User: How does a nanobody grip a helix of mostly small, nonpolar side chains with acidic residues around it? The target is a DUF1330 domain-containing protein from Myxococcota.

Target: MSRPRRPHSPLHRSDRRHVGRGGARTMTAYCLWNVRAVHDPAAMADYVAKVPPTVAQFGGEYLVVGGPLEPVEGEWRPDYPVLIRFPSMASARAWYDSPEYGALREQRLRATSGDAVFMDSSGVTEHLAPRPDAPSGRAH

Starting nanobody: EVQLVESGGGLVQAGESLRLSCAASGSVSNINFMGWYRQPPGKQREGVAAIDKFNLRLYAESVKGRFAISKANAKNTVYLQMNSLRPEDTAVYYCKVDRGDDDYWGQGTQVTVSS

Expert: It has to cover a greasy surface while accommodating nearby charges. With each chain numbered sequentially, binder Phe33, Ala50, Leu56 and Leu58 cover the target helix from Pro41 to Val48. Binder Tyr37 hydrogen-bonds to target Asp40, and binder Lys64 forms a salt bridge with target Asp79. All structures and binding changes here are computed, not measured.

User: Does binding survive phenylalanine in place of binder Leu58, in CDR2?

Expert: Yes, and it is predicted to improve. Phe58 keeps leucine's contacts with target Pro41, Met44 and Ala45 and adds Val48 and Tyr80, although binder Leu56 loses Val48. The larger ring probably covers this nonpolar patch more fully. This variant becomes the reference, the design that mutations are added to and judged against.

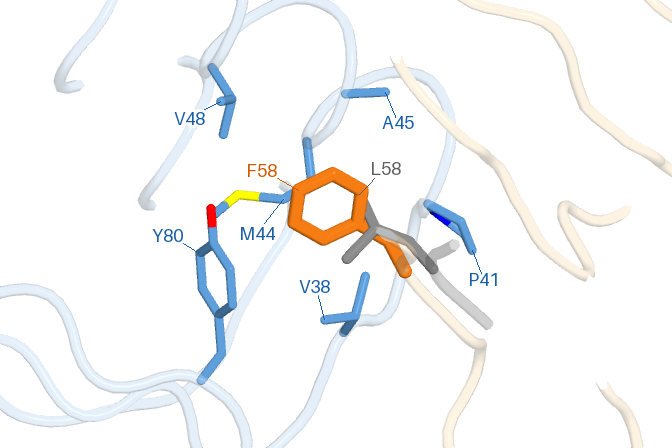
Phenylalanine (orange) in place of Leu58 (gray), with target residues including Pro41, Val48 and Tyr80 in blue. Dashes in these pictures mark polar contacts in a single prediction; the text goes by what most predictions agree on, which may be fewer bonds.

User: With leucine in place of Phe58 and lysine in place of Tyr59, is the binder less sticky?

Expert: Yes, far less by prediction, with no reliable bound structure. Tyr59 only grazes target Val38 and Pro41, so surrendering the ring at 58 is a likely cause, but lysine may contribute.

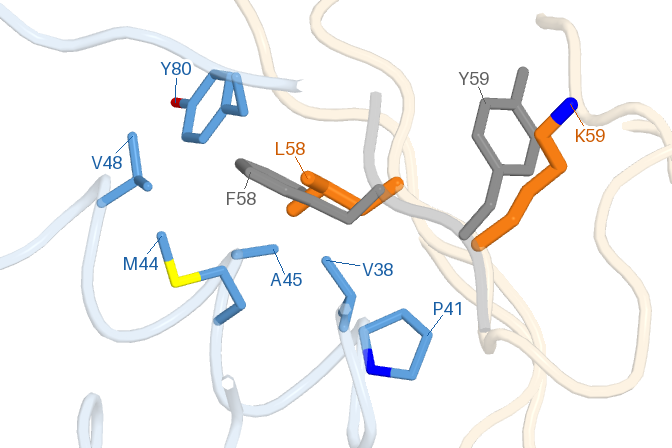
Leucine at 58 and lysine at 59, with target Val38, Pro41 and Tyr80.

User: What happens with tyrosine in place of Asp52, also in CDR2?

Expert: Predicted binding decreases sharply, and no convincing complex forms. Asp52 just reaches target Ala45 and Val48, and there may be too little room for an aromatic ring.

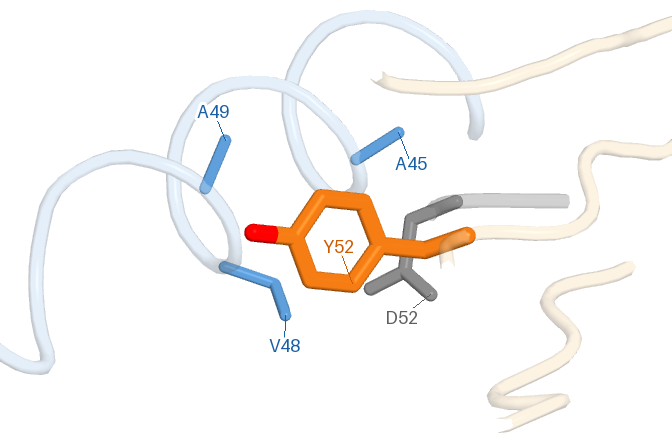
Tyrosine at 52, with target Ala45, Val48 and Ala49.

User: What affinity change is expected for valine in place of Phe58 and phenylalanine in place of Tyr59?

Expert: A large predicted decrease, with the docking uncertain. Short, branched valine probably cannot span target Pro41 to Tyr80, though the loss of binder Tyr59's hydroxyl is not tested separately.

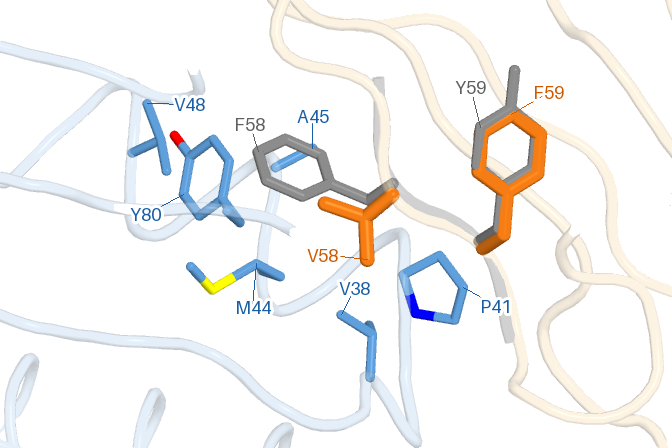
Valine at 58 and phenylalanine at 59, overlaid on the reference pose, with target Pro41 and Tyr80.

User: Say we put asparagine in place of Leu56 and valine in place of Phe58. Gain, loss or no real change?

Expert: A heavy predicted loss, without a dependable pose. In the reference, Leu56 rests against target Val65 and Tyr80. Making it polar while shrinking position 58 plausibly weakens both contacts with Tyr80.

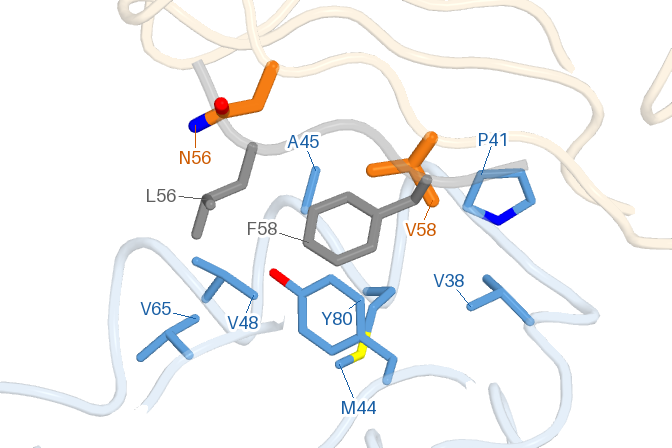
Asparagine at 56 and valine at 58, with target Val48, Val65 and Tyr80.

User: Does binding survive methionine in place of Ala50 and tryptophan in place of Asp52?

Expert: No, modelled binding weakens greatly, and the binder finds no clear placement. Ala50 touches target Pro41, and Asp52 lies beside the same helix. Enlarging both may crowd it.

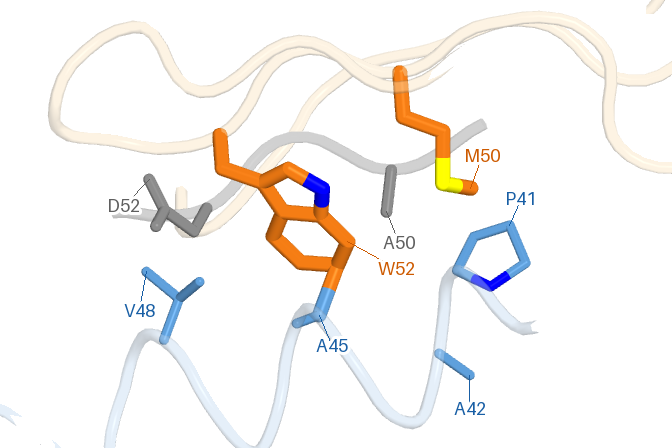
Methionine at 50 and tryptophan at 52, with target Pro41, Ala45 and Val48.

User: Is the binder less sticky with glycine in place of Leu56 and tryptophan in place of Phe58?

Expert: Yes, much less in the prediction, which yields no trustworthy complex. Glycine removes the side chain touching target Val65 and Tyr80, while tryptophan may overfill phenylalanine's space. Either could be responsible.

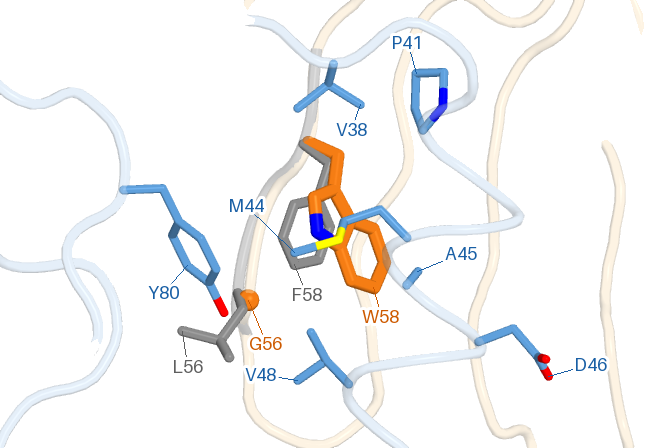
Glycine at 56 and tryptophan at 58, overlaid on the reference pose, with target Met44, Val48 and Tyr80.

User: Suppose we introduce glycine in place of Asn55. What happens?

Expert: Predicted binding stays about level. Neither residue at this CDR2 position holds a contact with the target. Binder Asn32 and Lys53 now touch target Ala49, and binder Asp52 meets target Ala45, without clear benefit. The mutation is not kept.

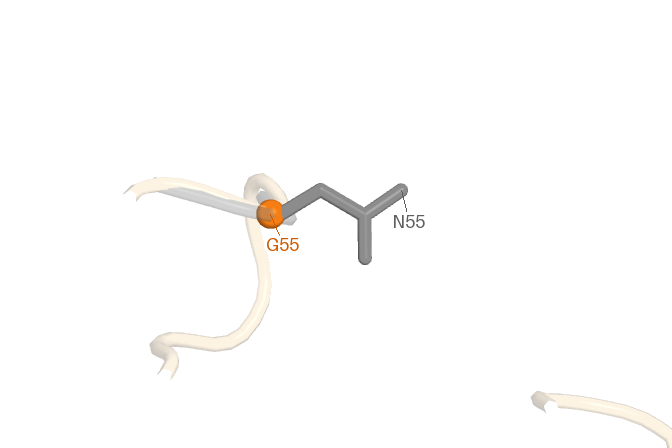
Glycine at 55, with no target residue close enough to draw.

User: What is the expected change for leucine in place of Phe54 and tryptophan in place of Tyr59?

Expert: A decrease in predicted affinity. Position 54 loses its faint contact with target Val48 and Ala49, while Trp59 skims target Val38 and Pro41 as tyrosine does. These small differences do not clearly explain the decline.

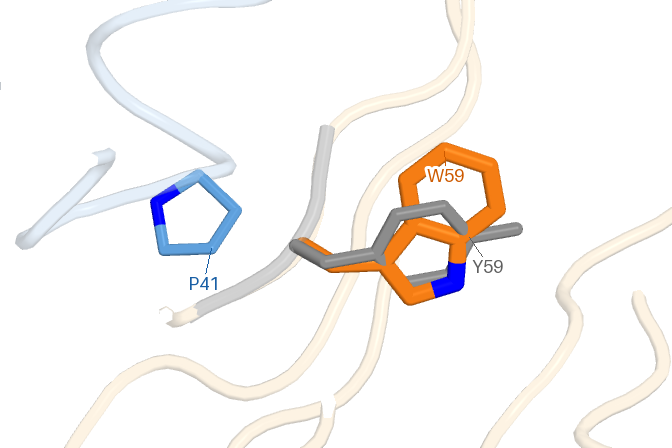
Tryptophan at 59, with target Pro41.

User: Take leucine in place of Phe54 and lysine in place of Phe58. Gain, loss or neither?

Expert: A large computed loss, leaving the binding geometry unresolved. Lysine would bring a charge onto the nonpolar patch around target Met44 and Val48, where shedding water is probably costly. Binder Leu54 may add to the damage.

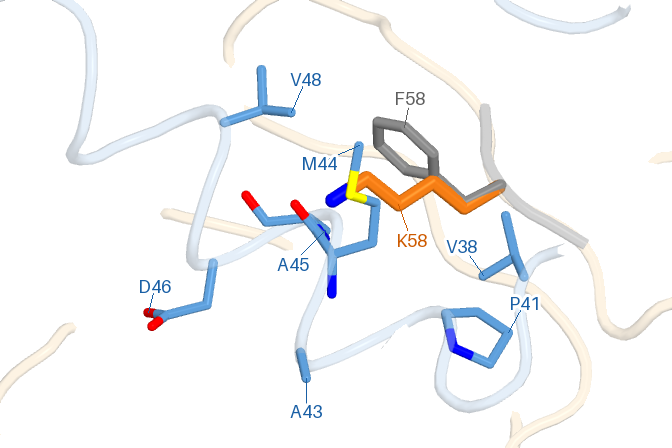
Lysine at 58, overlaid on the reference pose, with target Pro41, Met44 and Val48.

User: Does binding survive tyrosine in place of Asp52 and valine in place of Phe58?

Expert: No, it is predicted to weaken severely, with no credible docking. Tyr52 is already damaging alone, and a smaller residue at 58 evidently offers no rescue.

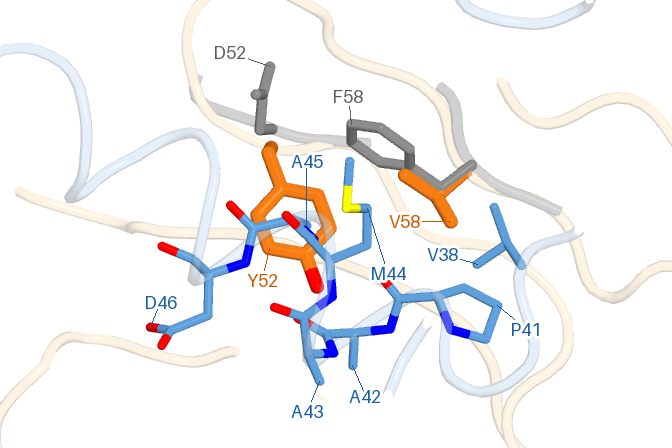
Tyrosine at 52 and valine at 58, overlaid on the reference pose, with target Pro41, Met44 and Ala45.

User: With phenylalanine in place of Ala50 and threonine in place of Asp52, is the binder less sticky?

Expert: No, it is predicted to be stickier, and becomes the reference. Phe50 extends from target Pro41 to Ala42 and Ala45, while Thr52 settles against target Ala45 and Val48. Compact, uncharged threonine plausibly suits that surface better than aspartate, though the two mutations cannot be credited separately. Binder Asn32 gains target Ala49, binder Glu61 hydrogen-bonds to the backbone of target Val38, and binder Phe33 loses target Ala42.

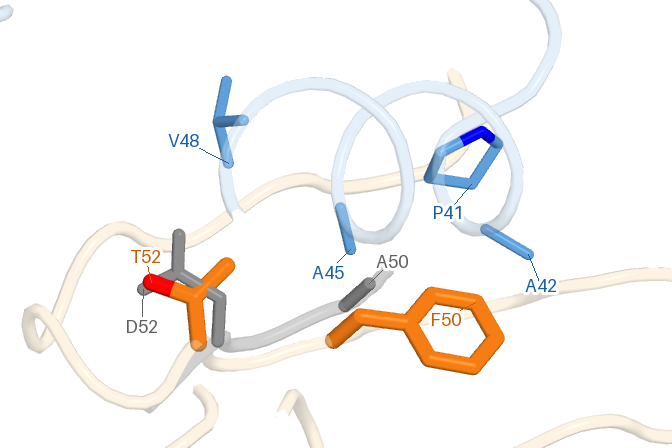
Phenylalanine at 50 and threonine at 52, with target Pro41, Ala42, Ala45 and Val48.

User: What happens with arginine in place of Asn32, in CDR1, and leucine in place of Phe54?

Expert: Computed binding drops steeply, and no reliable arrangement emerges. Asn32 lies against target Ala49, where arginine could be too long or be repelled by target Lys50. Replacing Phe54 may also cost its light contacts with target Val48, Ala49 and Pro52.

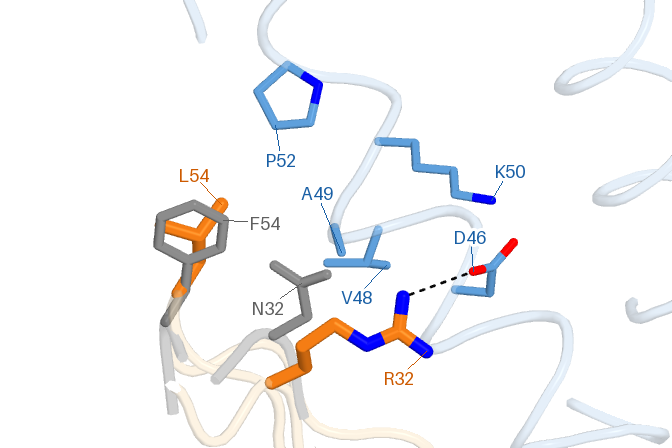
Arginine at 32 and leucine at 54, with target Ala49, Lys50 and Pro52.

User: What change is expected for methionine in place of Asn32 and glutamate in place of Phe33?

Expert: A large decrease in predicted affinity, with no well-defined complex. Phe33 covers target Ala45 and Asp46, so glutamate would trade ring packing for a negative charge beside another. Methionine's share is unknown.

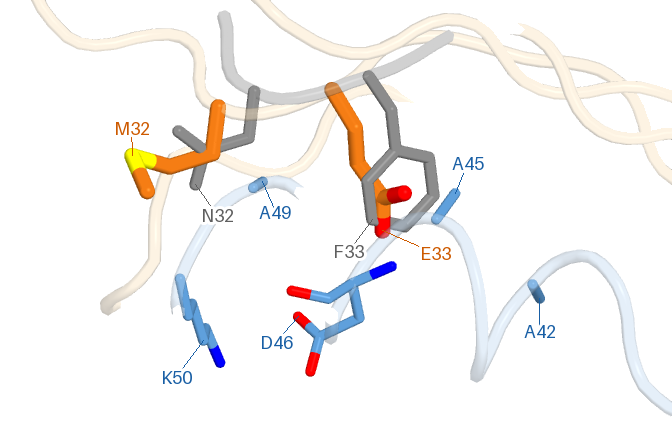
Methionine at 32 and glutamate at 33, with target Ala45, Asp46 and Ala49.

User: Say we put alanine in place of Phe50 and glycine in place of Asp98, in CDR3. Gain, loss or no real change?

Expert: A large predicted gain, making this the reference. Asp98 sits near target Asp46, so glycine, which makes no steady contact, probably relieves repulsion. Ala50 still touches target Pro41 and Ala42. Binder Phe33 regains Ala42, and binder Tyr37 gains packing and a hydrogen bond with target Asp40. Binder Leu56 loses target Val65, and binder Glu61 its hydrogen bond to target Val38. Either mutation, or both, could drive the gain.

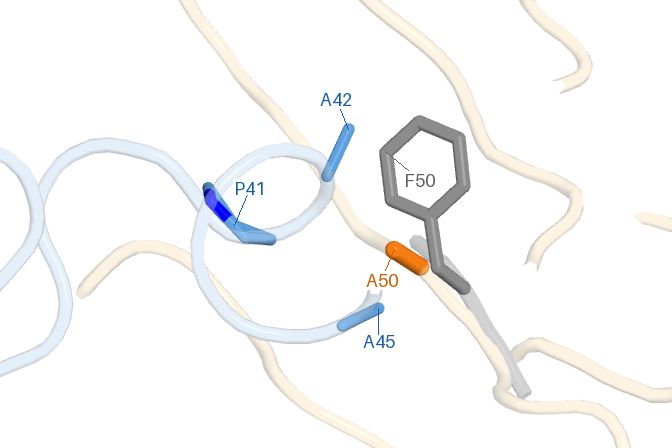
Alanine at 50, with target Pro41, Ala42 and Ala45.

User: Does binding survive glycine in place of Asn55 in this reference?

Expert: Yes, essentially intact by prediction. Position 55 again has no lasting target contact before or after, and the reference keeps asparagine.

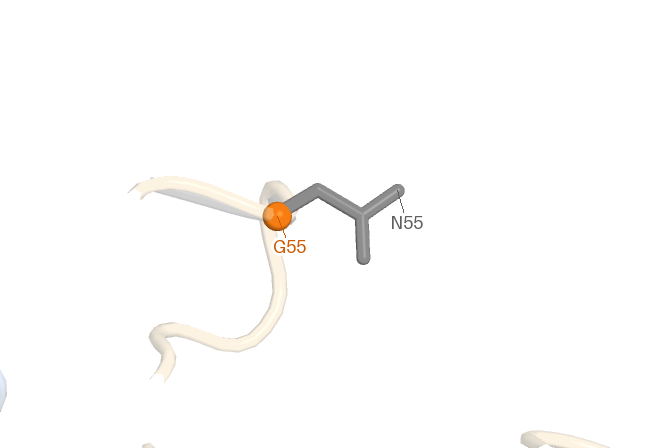
Glycine at 55, with no target residue near enough to show.

User: Which design is best overall, and what does this target want?

Expert: The best has threonine in place of Asp52, phenylalanine in place of Leu58 and glycine in place of Asp98. It is predicted to bind far better than the start, with a confidently modelled interface.

Final nanobody: EVQLVESGGGLVQAGESLRLSCAASGSVSNINFMGWYRQPPGKQREGVAAITKFNLRFYAESVKGRFAISKANAKNTVYLQMNSLRPEDTAVYYCKVGRGDDDYWGQGTQVTVSS

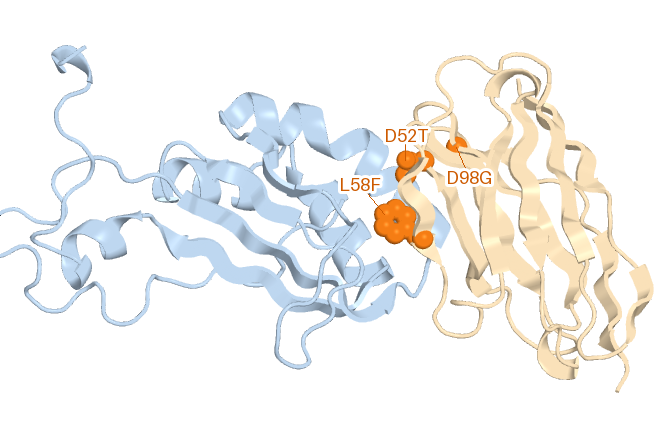
The final complex, with the target pale blue, the binder pale orange and side chains that differ from the start as orange spheres.

The predictions favor a close nonpolar fit along the helix. Binder Phe58 has the clearest support, covering target Val38, Pro41, Met44, Ala45, Val48 and Tyr80. Around it, the binder does best with aromatic Phe33, nonpolar Leu56, and compact Asn32, Ala50 and Thr52.

Polar partners line the rim. Binder Tyr37 meets target Asp40, and binder Lys64 pairs with target Asp79, although binder Glu61 remains near that like charge. Target Lys50 forms a salt bridge with binder Asp101 and a hydrogen bond with the backbone of binder Gly100.

The predictions disfavor a large ring at binder position 52. On the weaker evidence of paired mutations, they also argue against replacing Phe58, stripping nonpolar bulk from 54 or 56, and placing acidic side chains at 33 or 98, near target Asp46.